Mutating an antibody Fv against a plant SNF2 domain protein

The starting design is an antibody Fv, with a heavy chain (HC) and a light chain (LC), modelled against a sequence from a green plant SNF2 N-terminal domain-containing protein. All structures and mutation effects here are computed, not measured.

Target: MGLGKTLQTISLVGYLHEFRGIKGPHMVVAPKSTLKNWMNDIQHFCPILRAVKFLGNPEERKYIREELLVVGKFDVCVTSFEMAIK

Starting design: VH: QVQLVQSGAEVKKPGSSVKVSCKASGYSSTHLYINWVRQAPGQGLEWIGQIDLEDGEINYNAKFQGRVTITVDKSTTTAYMELSSLRSEDTAVYFCAGTDTLVTNGRLEYWGQGTTVTVSS VL: DIQMTQSPSSLSASVGDRVTITCKASQDIYKYLAWYQQKPGKAPKFLIYYASSRAWGVPDRFSGSGSGTDFTLTISSLQPEDFATYFCQQDYNTPWTFGQGTKLEIK

Co-folded model of the target and the binder:
């Protein structure tokens, strides 16, 4: 199954965003192999949240930081454990 | 930026197959869906399917499932679309289009030049 | 499948005019809507994403708005190079689907 924590997390972030005015930004740290599923689940379960996937080589990460992870342009950053320490 | 370059025009007979290539190049090509979209003469746009260049995941439009095969050659960063059992109504320009997967699954941000496929006897 | 309906199908306007094209989705797609510009013999050009954000290099005269099921593309001061066919596209759920297009002709 595996629905409990993912769905609970997405639901909580959506609730804070829509009903309590807590817009984040928020960060989801998960295994690299699951990041695509997280992006898809956020879009379908809480479509108001603008998600950005953070991974890649140093040059790609620089682009993401400078162009995509801009305050007001995203709500949730989805990344791996290895990328989060960078 | 991502650049998409497609193979040349094709003239085919009904009942045959066509295989169109789309070579991706550019800095962010590893985080890319390649989509296939066709446009019959004087008509709108129709999405055929997509393939993830990194992990090979494929999504087809059910309308084409059974006649279309989308593949990727990761060593050349080239996607292929093969359409079989061609009919005259398959005459169209076939585009490949790239989606940057960092933010979205369906935006068609980058476009190839198009490949004209003509099906006639 | 999500159906996308554009109106009008075609439109004539003069340079300098304000032009509005609408797009309606058959279900709530939130803000997952893109706009494309296509000139004859060319591939479509990425214009607007997430209902209202301009793609790189797109002039300020192009703006998008809307959410839910009703969306609008506006050209605030029409230029000669803006004659083209415009398509909306939903990117909420596969299959990705397009409006039938709006042909904009310059008088």
């Amino acid at each position: 199954m595996g629905l409990g924590k993912t769905l609970q997390t997405i639901s909580l972030v959506g609730y804070l965003h829509e009903f309590r005015g807590i817009k984040g930004p928020h960060m989801v740290v998960a295994p690299k192999s699951t990041l695509k599923n997280w992006m898809n689940d956020i879009q379908h379960f809480c479509p108001i949240l603008r998600a950005v996937k953070f991974l890649g080589n140093p040059e790609e990460r620089k682009y993401i930081r400078e162009e995509l992870l801009v305050v007001g342009k995203f709500d949730v950053c989805v990344t791996s454990f290895e990328m989060a320490i960078k | 930026q991502v650049q998409l370059v497609q193979s040349g025009a094709e003239v085919k007979k009904p009942g045959s197959s066509v295989k169109v290539s789309c070579k991706a190049s550019g800095y962010s090509s590893t985080h890319l869906y390649i989509n296939w979209v066709r446009q019959a003469p004087g008509q709108g746009l129709e999405w055929i399917g997509q393939i993830d260049l990194e992990d090979g995941e494929i999504n087809y439009n059910a309308k084409f499932q059974g006649r279309v095969t989308i593949t990727v050659d990761k060593s050349t960063t080239t996607a292929y679309m093969e359409l079989s059992s061609l009919r005259s109504e398959d005459t169209a320009v076939y585009f490949c289009a790239g989606t940057d997967t960092l933010v979205t699954n369906g935006r068609l941000e980058y476009w190839g030049q198009g490949t004209t496929v003509t099906v006639s006897s | 499948d999500i159906q996308m309906t554009q109106s009008p199908s075609s439109l004539s306007a003069s340079v300098g005019d304000r032009v509005t094209i609408t797009c309606k989705a058959s279900q709530d797609i939130y803000k997952y809507l893109a706009w494309y510009q296509q000139k004859p013999g060319k591939a479509p050009k990425f214009l607007i994403y997430y209902a209202s954000s301009r793609a790189w290099g797109v002039p300020d005269r192009f703006s998008g708005s809307g959410s839910g099921t009703d969306f609008t593309l506006t050209i605030s001061s029409l230029q000669p190079e803006d004659f083209a066919t415009y398509f909306c596209q939903q990117d909420y759920n596969t299959p990705w689907t397009f409006g039938q297009g709006t042909k904009l002709e310059i008088k």

Numbering is sequential along each chain. Binder residues carry HC or LC, and unlabelled residues belong to the target.

HC L102 pairs its backbone with strand residue K53 and rests against helix residues I64 and L68. HC Y27 and HC H31 hydrogen-bond to E60, while HC D52, HC D55 and HC E57 form salt bridges with K36. The light chain covers Q43, H44, P47 and R50. This design is the first parent sequence, meaning the best so far.

1. What comes of HC S to I at position 28, T to I at 30 and H to F at 31? Prediction: binding is expected to stay about the same, so the parent sequence stands. HC F31 gives up the histidine's hydrogen bond to E60 and lies against L55 and G56. Both isoleucines only graze E60, as their predecessors do.

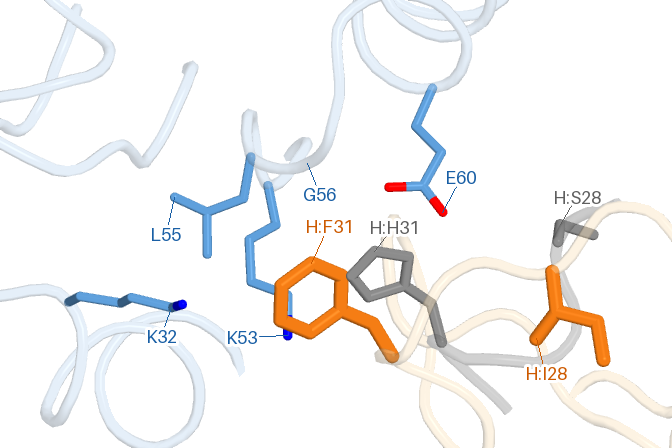
HC H to F at 31 and S to I at 28 near L55, G56 and E60, with old side chains gray, new ones orange and target residues blue. Each close-up shows one of several predicted models, with close polar atoms joined by dashes; the text goes by what most predictions agree on, which may be fewer bonds.

2. What about HC D to F at position 52, with LC Y to R at 32 and D to N at 91? Prediction: the set is computed to be unfavorable. It removes a salt bridge to K36 and a ring that covers Q43 and P47. The variant cannot be placed reliably, so the cause is uncertain.

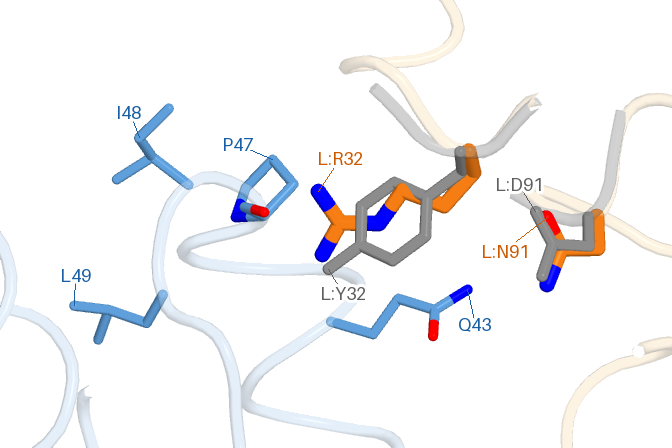
LC Y to R at 32 and D to N at 91, overlaid on the parent's pose near Q43 and P47.

3. How does HC L to K at position 102 fare with LC Y to Q at 50 and D to Q at 91? Prediction: computed affinity hardly moves, and the parent sequence stays. HC K102 keeps the backbone bond to K53 and touches Y63 as well as I64 and L68, so lysine's long carbon chain may substitute for leucine. LC Q50 loses most of the contact with R50.

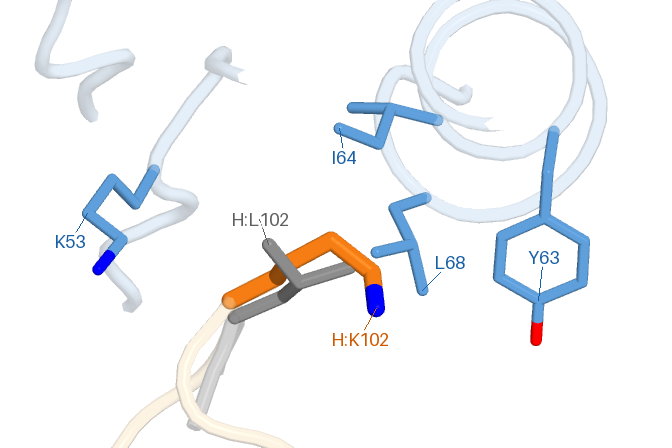
HC L to K at 102 among K53, Y63, I64 and L68.

4. What follows from HC Y to V at position 27, S to Y at 28 and Y to R at 33? Prediction: the mutations are computed to be roughly neutral and are not kept. HC V27 scarcely reaches E59 and E60, but HC Y28 settles against E60 and Y63, and HC E54 gains a salt bridge to K53. Gains and losses may cancel.

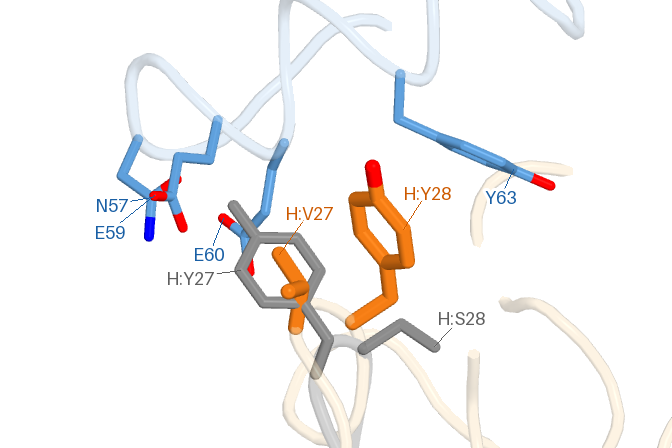
HC Y to V at 27 and S to Y at 28 beside E59, E60 and Y63.

5. What happens with HC D to P at position 52 and D to G at 55, plus LC Y to R at 50? Prediction: this is expected to reduce affinity. No dependable pose emerges. Removing two acidic partners of K36 and placing a positive charge near R50 are both plausible costs.

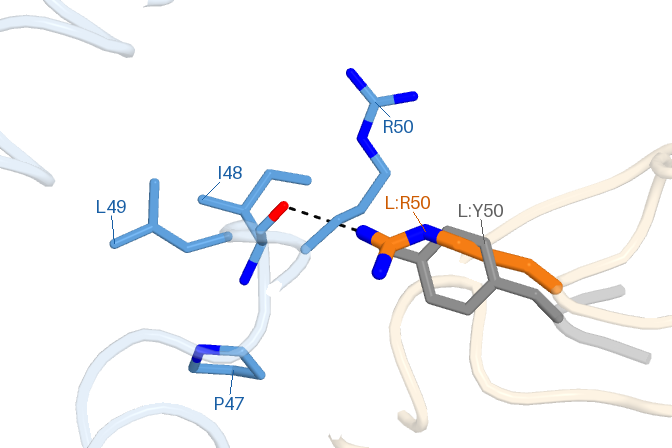
LC Y to R at 50 near P47, I48, L49 and R50.

6. And HC Y to N at position 33 and D to S at 52, with LC Y to F at 92? Prediction: modelled binding is essentially unchanged, and the parent sequence remains. LC F92 keeps P47 but lets go of Q43 and H44. HC S52 loses the salt bridge to K36 while HC E54 gains one to K53, suggesting that HC D52 is dispensable here.

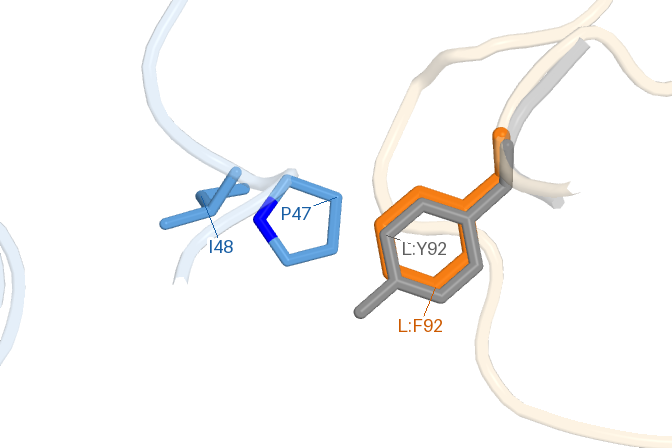
LC Y to F at 92 near P47 and I48, with the parent overlaid on the new pose.

7. What do HC H to F at position 31, HC L to F at 102 and LC Y to F at 32 do together? Prediction: they are predicted to boost binding, giving a new parent sequence. HC F102 keeps the leucine's contacts and also reaches E60 and Y63. HC F31 leans on E60 instead of hydrogen-bonding to it, and LC F32 still covers Q43 and P47 without its bond to the P47 backbone. Broader packing may outweigh the lost hydrogen bonds.

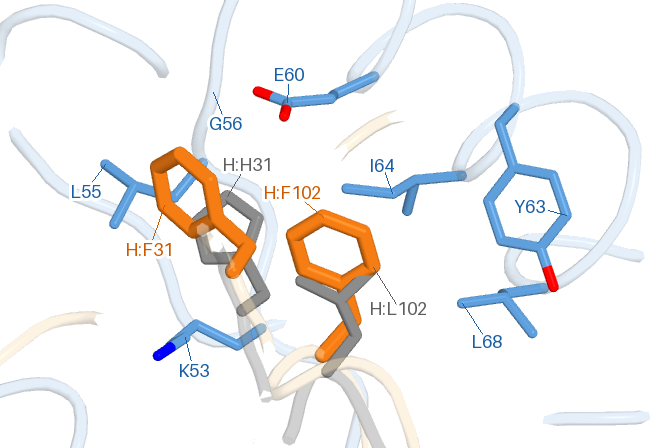
HC L to F at 102 and H to F at 31 with K53, E60, Y63, I64 and L68.

8. How about HC S to I at position 28, F back to L at 102 and R to G at 107? Prediction: the combination is computed to be favorable and is carried forward. HC I28 trades a hydrogen bond to E60 for nonpolar contact with Y63, while HC L102 releases E60 and Y63. HC T104 gains hydrogen bonds to the A51 backbone. HC G107 makes no lasting contact, though its flexibility might help the loop settle along the strand.

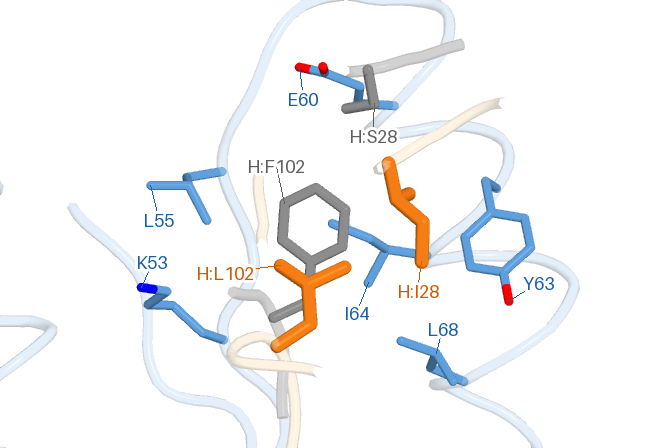
HC F to L at 102 and S to I at 28 near E60, Y63, I64 and L68.

9. Where do HC F to I at position 31, HC N to F at 105 and LC Y to L at 50 lead? Prediction: they are expected to reduce affinity sharply. In the parent, HC F31 lies against L55 and E60, HC N105 hydrogen-bonds to Q43, and LC Y50 bonds to the I48 backbone. Nonpolar side chains cannot supply such bonds, but with no reliable pose this explanation is tentative.

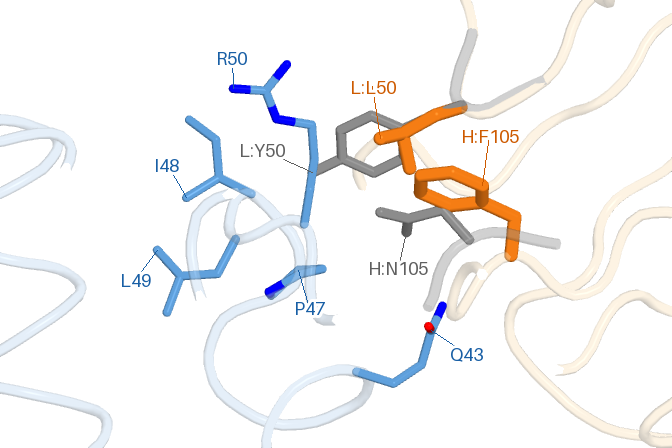
HC N to F at 105 and LC Y to L at 50, overlaid on the parent's pose near Q43, P47 and I48.

10. What results from HC T to I at position 30 and G to K at 106, with LC Y to K at 30? Prediction: this variant is expected to enhance affinity and becomes the parent sequence. HC I30 still only brushes E60, and neither lysine holds a contact. Elsewhere, HC N105 gains a hydrogen bond to the P47 backbone and HC Y27 eases off E59. The mutated residues' own contacts do not explain the gain.

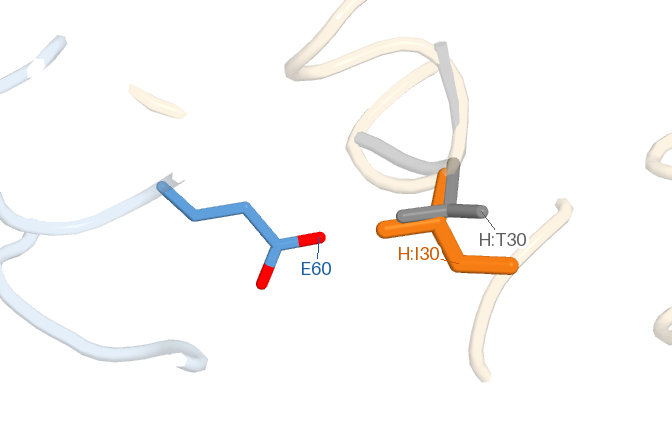
HC T to I at 30 beside E60.

11. What of HC E to I at position 57 and L to Y at 102, plus LC Y to V at 50? Prediction: the set is computed to be strongly unfavorable. HC I57 cannot form the salt bridge to K36. HC Y102 keeps its backbone bond but loses packing against K53 and L68, and HC F31 leaves L55. The added contact between LC V50 and I48 apparently does not compensate.

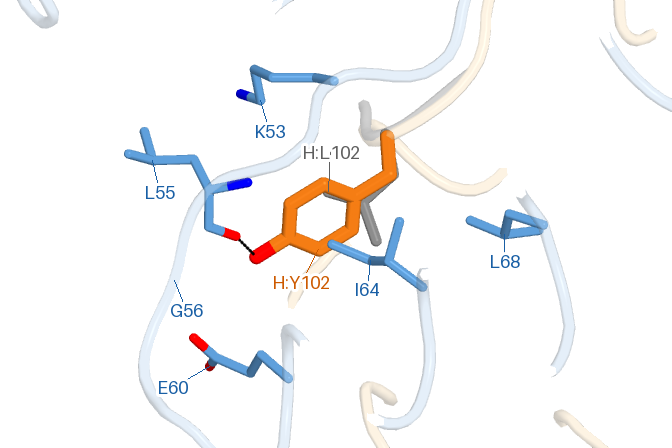
HC L to Y at 102 among K53, L55, I64 and L68.

12. How do HC Y to I at position 27, HC D to I at 100 and LC D to Y at 91 fare? Prediction: they are predicted to boost binding and enter the parent sequence. HC I27 sits against E59 and E60, which the parent's tyrosine only skims. The other two positions make no lasting target contact before or after, so any benefit from removing their charges is probably indirect.

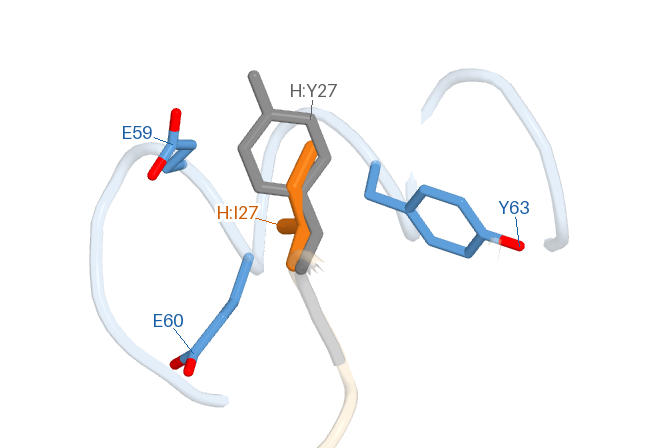
HC Y to I at 27 near E59, E60 and Y63.

13. What happens with HC I to F at position 27, D to G at 55 and T to S at 101? Prediction: the mutations are predicted to diminish binding greatly. HC F27 adds contact with Y63, but HC G55 loses the salt bridge to K36. HC N105 also loses its bonds to Q43 and P47, and LC Y50 slips off P47, hinting at a wider disturbance.

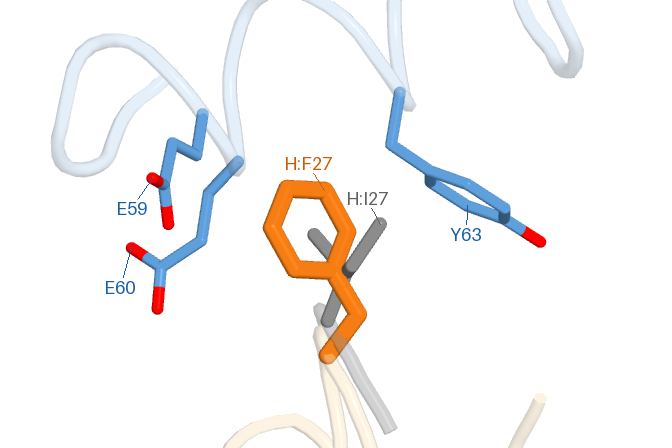
HC I to F at 27 near E59, E60 and Y63.

14. What about HC I to R at position 27, L to Y at 102 and V to F at 103? Prediction: affinity is expected to be much reduced. Despite its positive charge, HC R27 leaves E59 and E60 for Y63. HC Y102 and HC F103 both lose L68, the latter moving to V52, so the two rings may fit this spot poorly.

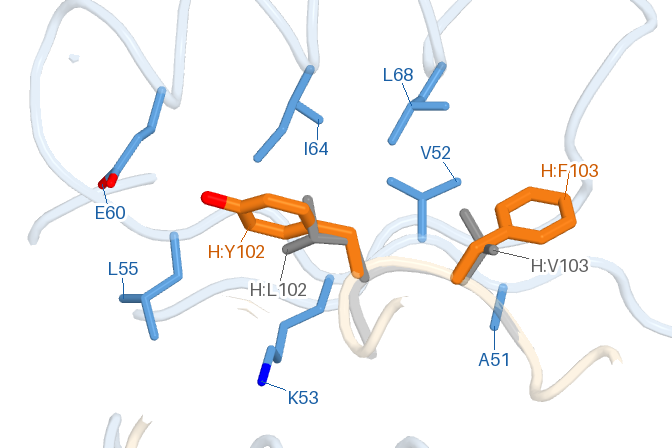
HC L to Y at 102 and V to F at 103 with V52, K53, I64 and L68.

15. What comes of HC I to Y at position 27 and L to G at 102, with LC F to N at 32? Prediction: this variant is computed to be highly unfavorable. HC G102 retains the backbone bond to K53 but has no side chain to offer I64 and L68. HC Y27 loses E59 and E60, and LC N32 exchanges packing against Q43 and P47 for a hydrogen bond to Q43. Lost packing across these sites is the likely cost.

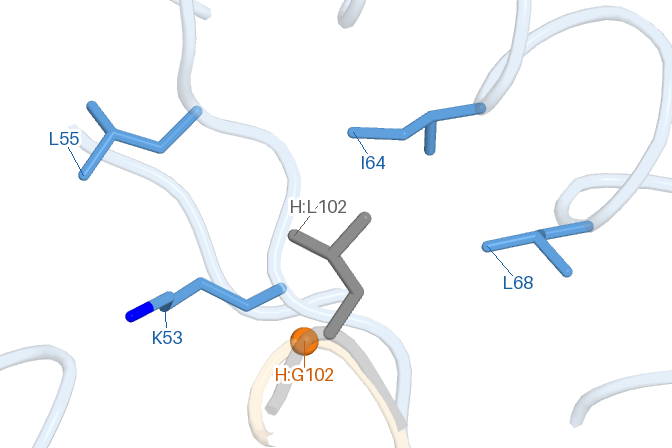
HC L to G at 102 near K53, L55, I64 and L68.

16. And HC F to W at position 31 and L to Y at 102, with LC Y to F at 50? Prediction: together they are predicted to diminish binding severely. HC W31 keeps L55 and hydrogen-bonds to E60, and LC F50 stays on P47. HC Y102 bonds to the L55 backbone but again loses L68, while HC E54 loses its salt bridge to K53. Since phenylalanine is tolerated at HC 102 in variant 7, the hydroxyl may matter more than the ring, though tyrosine is never tested alone.

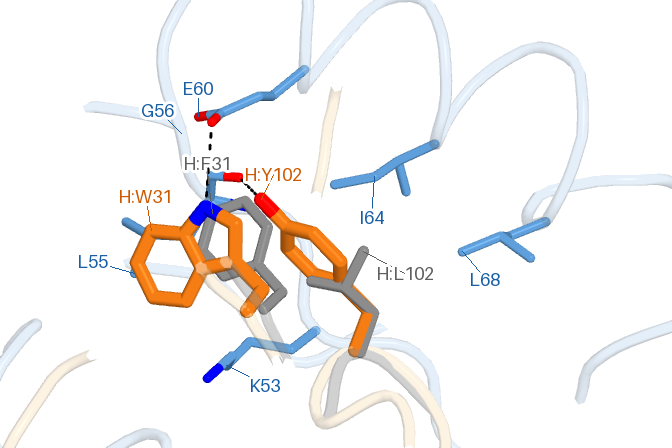
HC L to Y at 102 and F to W at 31 among K53, L55, E60, I64 and L68.

17. What follows from HC I to Y at position 28, T to H at 104 and N to M at 105? Prediction: they are expected to reduce affinity. HC Y28 keeps Y63. HC H104 abandons the A51 backbone for that of L49, and HC M105 loses the hydrogen bond to P47. The loop may depend on small polar residues to stay aligned with the strand.

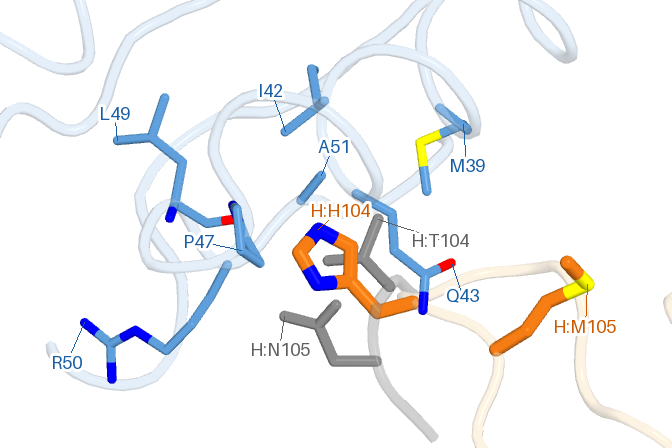
HC T to H at 104 and N to M at 105 near Q43, P47, L49 and A51.

The best design is variant 12, which builds on variants 7, 8 and 10 and is predicted to bind far better than the start, with a confidently modelled interface.

Final design: VH: QVQLVQSGAEVKKPGSSVKVSCKASGIISIFLYINWVRQAPGQGLEWIGQIDLEDGEINYNAKFQGRVTITVDKSTTTAYMELSSLRSEDTAVYFCAGTITLVTNKGLEYWGQGTTVTVSS VL: DIQMTQSPSSLSASVGDRVTITCKASQDIKKFLAWYQQKPGKAPKFLIYYASSRAWGVPDRFSGSGSGTDFTLTISSLQPEDFATYFCQQYYNTPWTFGQGTKLEIK

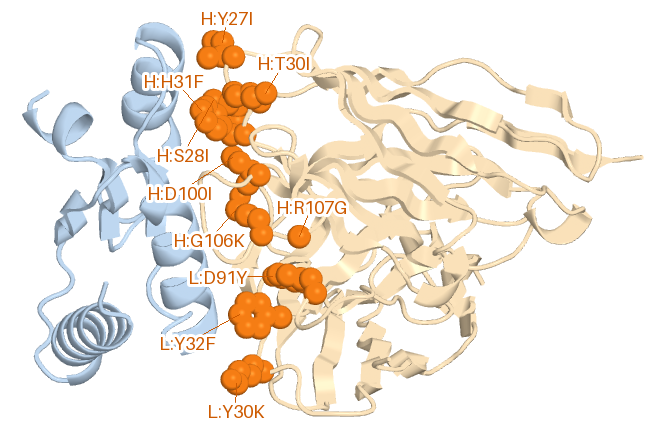
The final complex, with the target pale blue, the binder pale orange and side chains that differ from the start as orange spheres.

What does this target want from a binder? Because the mutations come in groups, single-site preferences are inferences. The predictions favor a heavy-chain loop paired with the target's strand, backbone to backbone, through HC L102 with K53 and HC T104 with A51. HC 102 needs a side chain that reaches both I64 and L68, as leucine, phenylalanine and lysine do. HC V103 adds contact with L68, and polar HC N105 ties the loop to Q43 and P47.

Around that core, the predictions favor nonpolar HC I27, HC I28 and HC F31 over L55, E59, E60 and Y63, and aromatic LC F32 and LC Y50 against P47. Acids suit the target's lysines, with HC D55 and HC E57 facing K36 and HC E54 facing K53, while HC D52 appears replaceable by serine. The predictions disfavor combinations that put tyrosine or glycine at HC 102, put bulkier residues at HC 103 to 105, or remove the acid at HC 55 or HC 57.